The target is a bacterial transcriptional regulator of the ArsR family. The site on it spans helices, loops and strands, where a few hydrophobic side chains lie among many charged ones.

Target sequence: MLKDYEIERLSYLFKILGDPTRIKILSILDKKELCVNDIADKLNISVSAVSHQLNNLKVAKLVKSRRDGKNIYYTLDDDHVEKLFENALEHIRHG

Starting binder, a nanobody numbered sequentially along its chain: QVQLVESGGGLVQAGGSLRLSCGASGTISNIFDMGWYRQASGKQRELVASIFDNGLEVYADSVKGRFTISRDNAKNTVYLQMNSLKPEDTAVYYCKADILRGRRSSSYWGQGTQVTVSS

This is the structural model for those sequences.
């Protein structure tokens, strides 16, 4: 049975996903790990913009981070996020 | 163990077109992204365009609408179609490929090809 708080959390999740820049960040993190500078370089956007977007994604539990020496690396939060992105992409390509 | 070979550079008049090619060879697993950077005399190397394994394309603002990147996965080759060329596009163009090893990648660079746009 779908609970009211689950409806709110799903609504928030899809609202966060409804941004082209956040979609691009998620797409390059699919099965990969990158630090902020790598993401900024690859997407040709500022480091501050990437950091801001990663924070939004992290709060939404779409990405997670780990420290490795002086760098912080980001990945998709879990396999469900990876599958969510891949399934959504497959769906729109059918269409 | 990975080599990138660029071709297609040269001299062209302003308003003209060129098509750059870059083929990757050697021990190649999964190419995360391939693309083009350029360096004009006395300037820092800058991204021109790149294309990812998922098809995402990224362009510098200065080339949007004029340059088109494409990728032939069967040949591990990337192409840059450069239309409506301007003297400001004059630079050495370098191919770059990031190749995945697990969840991380290593970068490889070509030797560069000169593009000169005369007015």
């Amino acid at each position: 049975m779908l609970k009211d708080y689950e409806i709110e959390r799903l609504s928030y999740l899809f609202k966060i996903l409804g941004d082209p820049t956040r979609i691009k960040i998620l797409s390059i993190l699919d099965k990969k790990e990158l630090c902020v500078n790598d993401i900024a370089d690859k997407l040709n956007i500022s480091v501050s913009a990437v950091s801001h977007q990663l924070n939004n994604l992290k709060v939404a539990k779409l990405v997670k981070s780990r420290r490795d020496g002086k760098n912080i690396y980001y990945t998709l939060d879990d396999d469900h996020v990876e599958k969510l992105f891949e399934n959504a992409l497959e769906h729109i390509r059918h269409g | 163990q990975v080599q990138l070979v660029e071709s297609g550079g040269g001299l062209v008049q302003a308003g003209g077109s060129l098509r750059l090619s870059c083929g990757a060879s050697g021990t190649i697993s999964n190419i995360f992204d391939m693309g083009w950077y350029r360096q004009a005399s006395g300037k820092q190397r800058e991204l021109v365009a790149s294309i990812f394994d998922n098809g995402l394309e990224v362009y510098a603002d200065s080339v949007k609408g004029r340059f088109t990147i494409s990728r032939d996965n069967a040949k591990n080759t990337v192409y840059l179609q450069m239309n409506s060329l301007k003297p400001e596009d004059t630079a050495v163009y370098y191919c770059k490929a990031d190749i995945l090893r697990g969840r991380r990648s290593s970068s490889y660079w070509g030797q560069g090809t000169q593009v000169t746009v005369s007015s």

All structures and outcomes here come from computation, and none is confirmed by experiment. Every substitution is in the binder, and each candidate is built on the best design so far and compared with it.

## Candidate 1: F52->T

Problem: In CDR2, F52 rests against target I28 and K42. What does F52->T do?

Solution: The predicted effect is strongly negative, and no reliable bound arrangement emerges. Threonine is probably too small and polar to replace the ring.

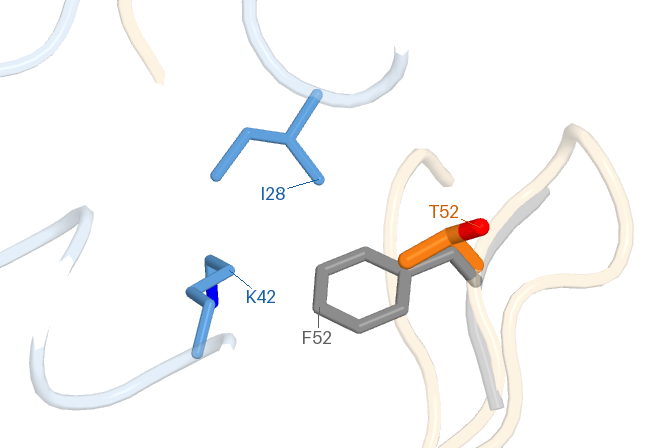
F52->T beside target I28 and K42, with the old side chain gray, the new one orange and target residues blue. The close-ups each come from a single predicted structure, whose polar contacts are dashed; a bond that most other predictions lack is treated as absent in the text.

## Candidate 2: D33->E

Problem: D33 in CDR1 forms a salt bridge with target K42. How does D33->E fare?

Solution: It scores below the start. The bridge survives, but binder F32 loses target L34, and binder K96 sits near the like-charged target K42. The longer side chain may disturb its neighbours.

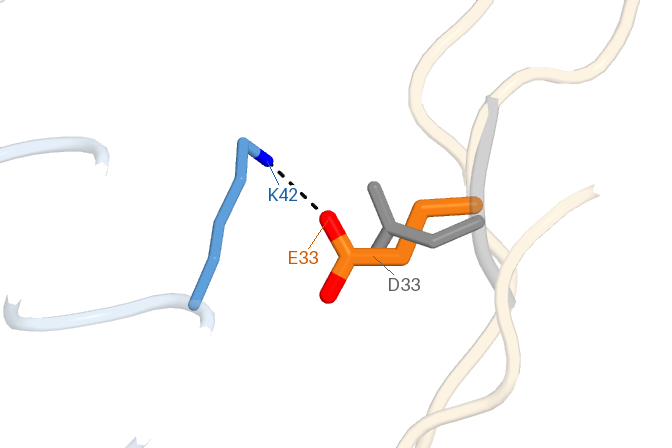
D33->E beside target K42.

## Candidate 3: F52->I and L56->D

Problem: Binder F52 touches target I28 and K42, while L56, also in CDR2, touches target K24. What follows from F52->I with L56->D?

Solution: Computed binding falls sharply, leaving the binder's placement uncertain. Lost hydrophobic packing at either position could be responsible.

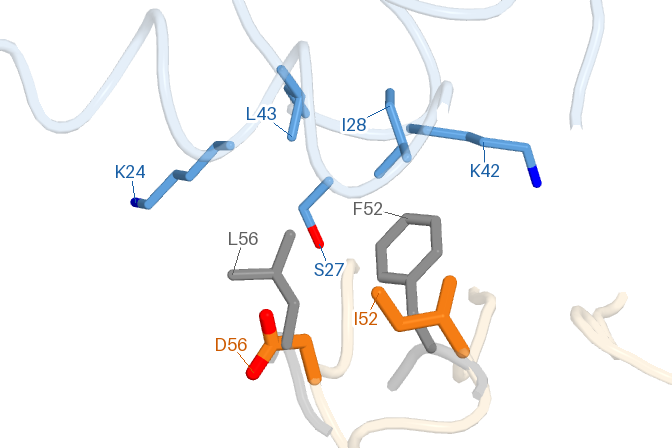
F52->I and L56->D near target K24, I28 and K42.

## Candidate 4: F32->W and S106->K

Problem: F32 in CDR1 lies against target I28, K32, L34 and K42, and S106 in CDR3 has no lasting contact. Do F32->W and S106->K matter?

Solution: The prediction is about unchanged, so neither is kept. Tryptophan touches the same residues and lysine finds no partner. Binder Y59 gains a backbone hydrogen bond to target N44, while binder D53 and N54 lose their links to target K32 and S27, so gains and losses may cancel.

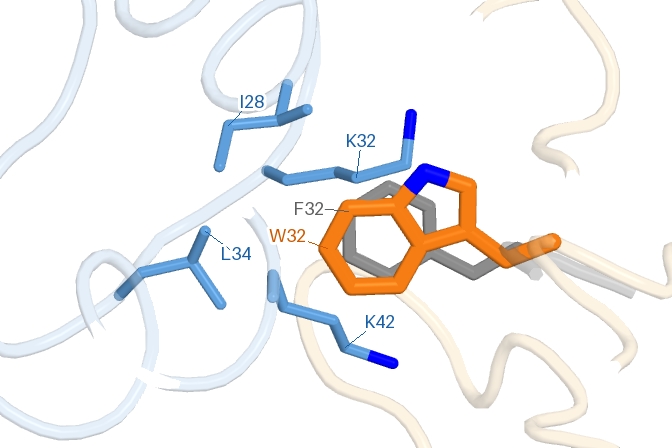
F32->W among target I28, K32, L34 and K42.

## Candidate 5: R103->K

Problem: R103 in CDR3 touches target K31 and K32 and shares a backbone hydrogen bond with target E33. What does R103->K change?

Solution: It scores level with the start, which remains the best design so far. Lysine loses target K31 but keeps the other contacts, suggesting that this touch adds little.

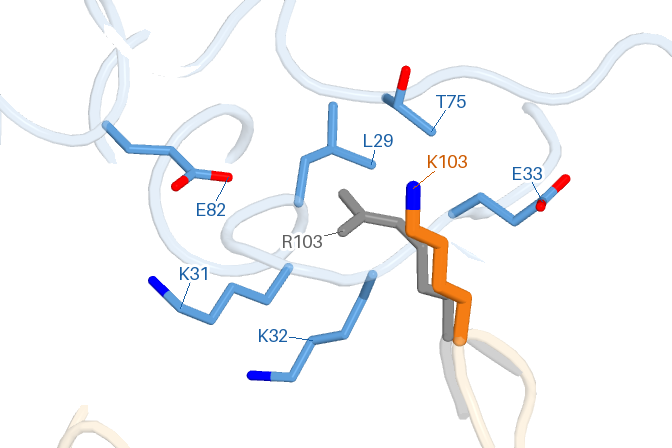
R103->K near target K31, K32 and E33.

## Candidate 6: L100->M and S107->D

Problem: In CDR3, L100 leans on target K32 and S107 has no regular partner. What comes of L100->M with S107->D?

Solution: The pair is expected to help and is carried forward. Methionine still meets target K32, aspartate makes no stable contact, and binder N54 and R104 lose some interactions. These contacts do not explain the gain.

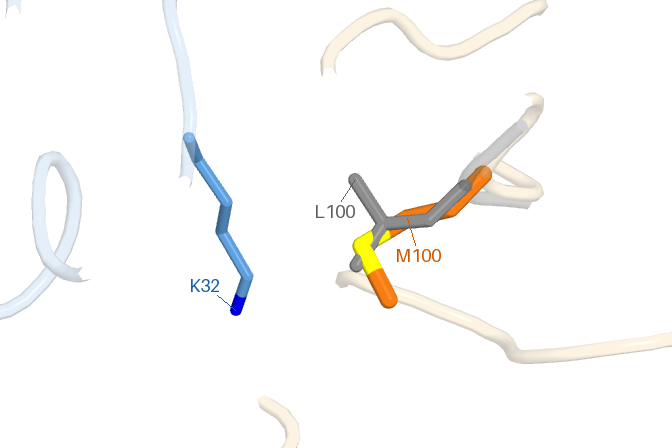
L100->M beside target K32.

## Candidate 7: L56->S and R103->V

Problem: Binder L56 rests on target K24, and binder R103 now only grazes target K31, K32, E33 and T75. How do L56->S and R103->V fare?

Solution: They score far below the best design so far and yield no dependable model of the complex. Losing leucine's packing is a plausible cause, though valine may contribute.

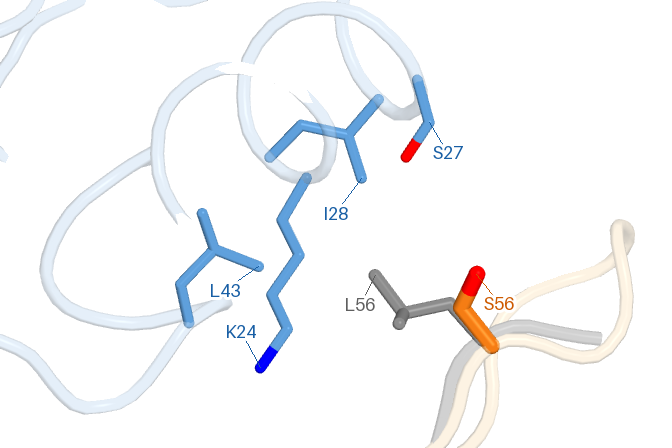
L56->S, laid onto the earlier design's pose, near target K24, S27, I28 and L43.

## Candidate 8: F32->Y, M100->L and D107->S

Problem: Binder F32 contacts target I28, K32 and K42. In CDR3, M100 meets target K32 and D107 lacks a steady partner. What if F32->Y accompanies the reversions M100->L and D107->S?

Solution: Computed binding goes down. Tyrosine keeps the packing and adds a hydrogen bond to the backbone of target I28, while leucine still meets target K32. Undoing the earlier favorable pair may be enough to explain the drop.

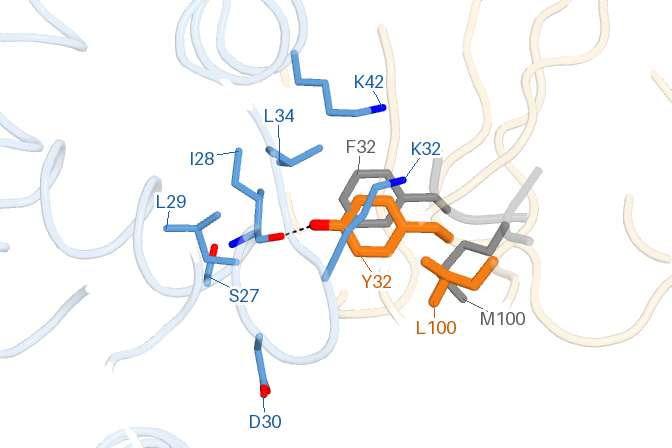
F32->Y and M100->L near target I28, K32 and K42.

## Candidate 9: F32->W, D33->F and D53->H

Problem: Binder F32 sits against target I28, K32 and K42, binder D33 pairs with target K42, and D53 in CDR2 currently holds no contact. What do F32->W, D33->F and D53->H do together?

Solution: The predicted effect is positive, and all three are kept. Tryptophan also reaches target L34, phenylalanine lies against target K42 in place of the salt bridge, and histidine has no settled partner. The rings may suit the hydrocarbon stems of the lysines, but no single substitution can be credited.

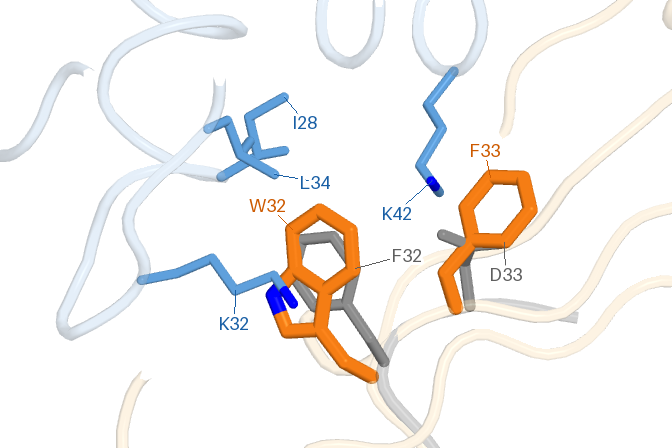
F32->W and D33->F among target I28, K32, L34 and K42.

## Candidate 10: W32->S and M100->L

Problem: Binder W32 covers target I28, K32, L34 and K42, and binder M100 touches target K32. What happens with W32->S and M100->L?

Solution: This candidate scores below the best design so far. Leucine keeps its position's contact, but serine merely brushes target K32, and binder D98 and S105 lose their bonds to that lysine. The missing ring is the likelier cause.

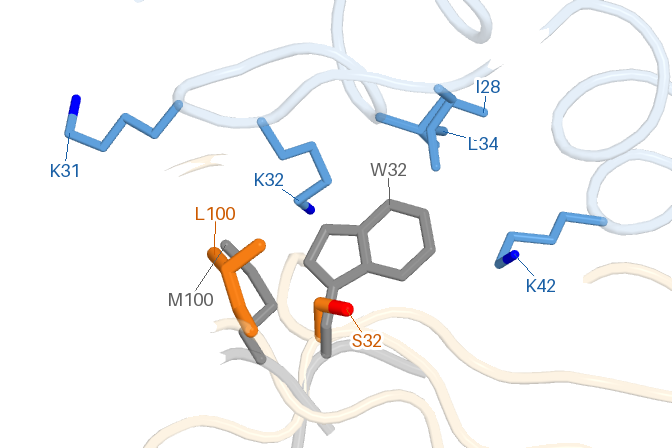
W32->S and M100->L near target I28, K32, L34 and K42.

## Candidate 11: F52->M and M100->Y

Problem: Binder F52 now touches target I28, K42 and L43, while binder M100 meets target K32. How does F52->M with M100->Y compare?

Solution: The pair is expected to hurt greatly, and the binder cannot be placed with confidence. That fits a need for the ring at position 52, although tyrosine's part is unknown.

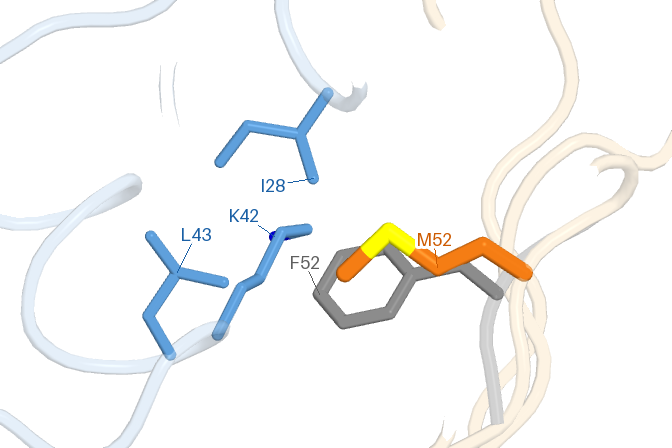
F52->M beside target I28, K42 and L43.

## Candidate 12: W32->E

Problem: Binder W32 spans target I28, K32, L34 and K42. What is the effect of W32->E?

Solution: Computed binding drops steeply. Glutamate touches target K32 and forms a salt bridge with it, but loses the other three residues. Broad packing appears to be worth more here than a charge pair.

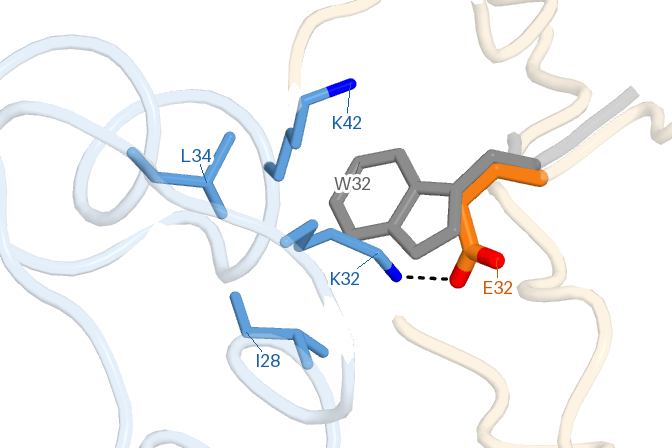
W32->E among target I28, K32, L34 and K42.

## Candidate 13: L56->D and S105->D

Problem: Binder L56 contacts target K24, and S105 in CDR3 hydrogen-bonds to target K32. What do L56->D and S105->D bring?

Solution: Their predicted effect is large and negative, with no trustworthy bound structure to inspect. A nearby lysine apparently does not guarantee that an acid will suit, perhaps because stripping water from a charge is costly.

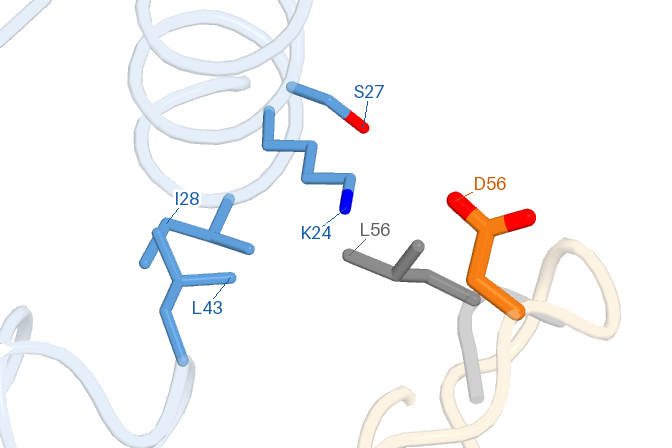
L56->D near target K24, S27, I28 and L43.

## Candidate 14: F33->I, F52->M and D98->E

Problem: Binder F33 touches target K42, and binder F52 touches target I28, K42 and L43. D98 in CDR3 forms salt bridges with target K32 and K42, close to target D38. How do F33->I, F52->M and D98->E fare?

Solution: They score far below the best design so far. Isoleucine and glutamate retain only target K42, methionine retains only target I28, and framework Y37 loses target D41. Thinner packing around target K42 may be the cause.

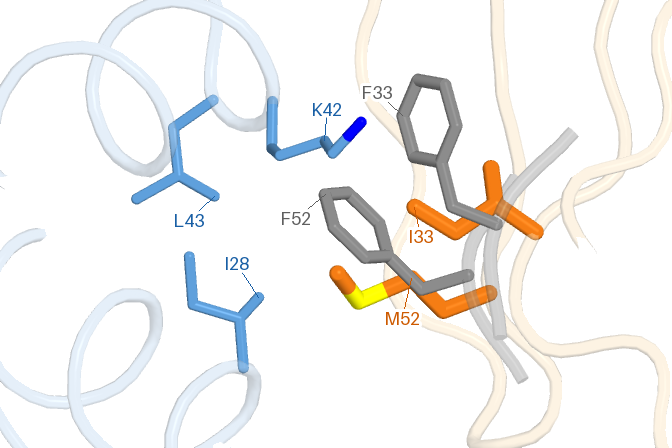
F52->M and F33->I beside target I28, K42 and L43.

## Candidate 15: I99->T

Problem: I99 in CDR3 makes no consistent contact with the target. Does I99->T matter?

Solution: Computed binding goes up, and the substitution is kept. T99 makes a backbone hydrogen bond to target K32. Binder W32, S50 and H53 gain contacts with target K31, K42 and D30, respectively, while binder D98 and M100 lose target K42 and K32. Because the new bond uses the backbone, threonine may act by letting the loop settle differently.

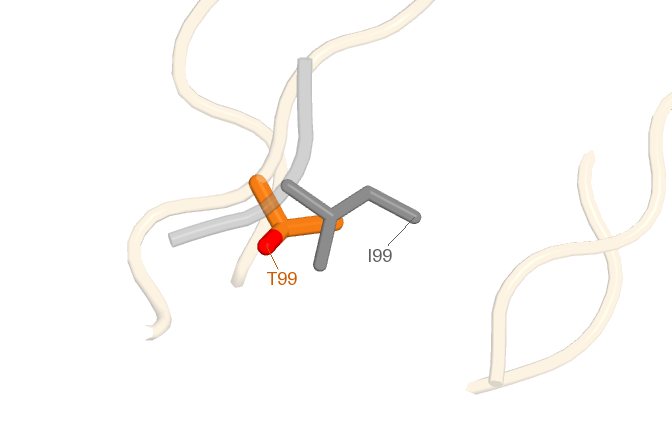
I99->T, with no target residue close enough to be drawn.

## Candidate 16: N54->R and R103->M

Problem: N54 in CDR2 hydrogen-bonds to target S27, and binder R103 pairs backbones with target E33. What results from N54->R with R103->M?

Solution: The predicted effect is strongly negative. Arginine forms salt bridges with target D30 and E86 and touches target F85, while methionine rests on target K32 and E33. The old hydrogen bonds disappear and binder W32 loses target I28, so the new contacts may pull the binder out of position.

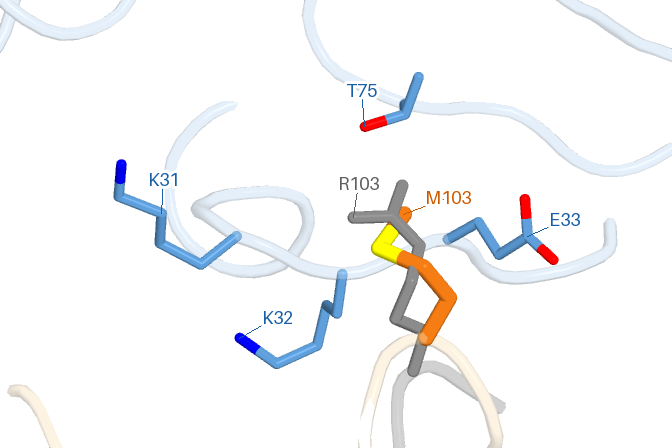
R103->M near target K31, K32, E33 and T75.

## Candidate 17: F33->Y and L56->Y

Problem: Binder F33 and L56 lie against target K42 and K24, respectively. What do F33->Y and L56->Y do?

Solution: Together they are expected to hurt considerably. Both contacts persist, and Y56 adds a hydrogen bond to target K24 and packing with target L43. However, binder S50 and N54 lose hydrogen bonds to target K42 and S27, hinting that the added bulk displaces CDR2.

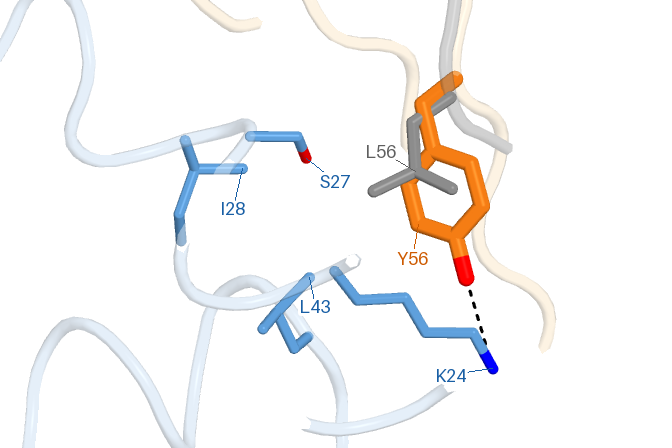
L56->Y near target K24, S27, I28 and L43.

## What the target favors

Candidate 15 is the best overall and scores far above the start, with a confidently predicted interface. It carries F32->W, D33->F, D53->H, I99->T, L100->M and S107->D.

Final sequence: QVQLVESGGGLVQAGGSLRLSCGASGTISNIWFMGWYRQASGKQRELVASIFHNGLEVYADSVKGRFTISRDNAKNTVYLQMNSLKPEDTAVYYCKADTMRGRRSSDYWGQGTQVTVSS

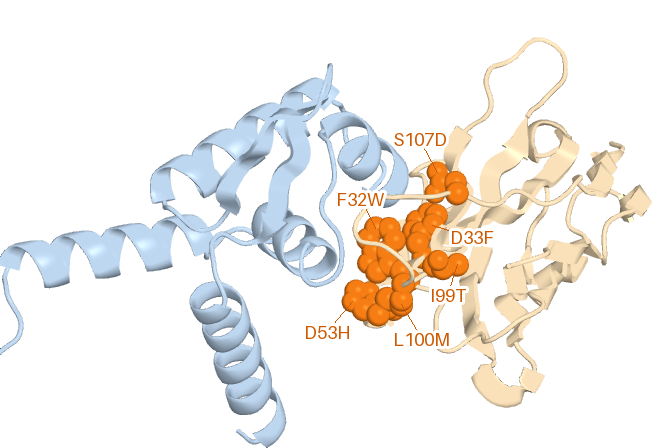
The final complex, with the target pale blue, the binder pale orange and side chains that differ from the start as orange spheres.

The predictions favor an aromatic core, with binder W32 and F52 covering target I28, L34, L43 and the neighbouring lysine stems. Single substitutions support both positions, whereas binder F33 and H53, like M100 and D107, are supported only in combination.

Around that core, the favored design keeps leucine at binder position 56 against target K24 and asparagine at 54 bonded to target S27, though neither is varied alone. Framework Y37 and CDR3 K96 engage target D41. With threonine at 99, CDR3 holds target K32 and E33 largely through backbone hydrogen bonds, while binder R104 pairs with target E33 and D68, and binder D107 with target K42.

The predictions argue against small or acidic residues at binder position 32, non-aromatic ones at 52 and, less certainly, polar or bulkier ones at 56. They also disfavor gaining a salt bridge or hydrogen bond at the expense of the aromatic packing or the existing CDR2 bonds.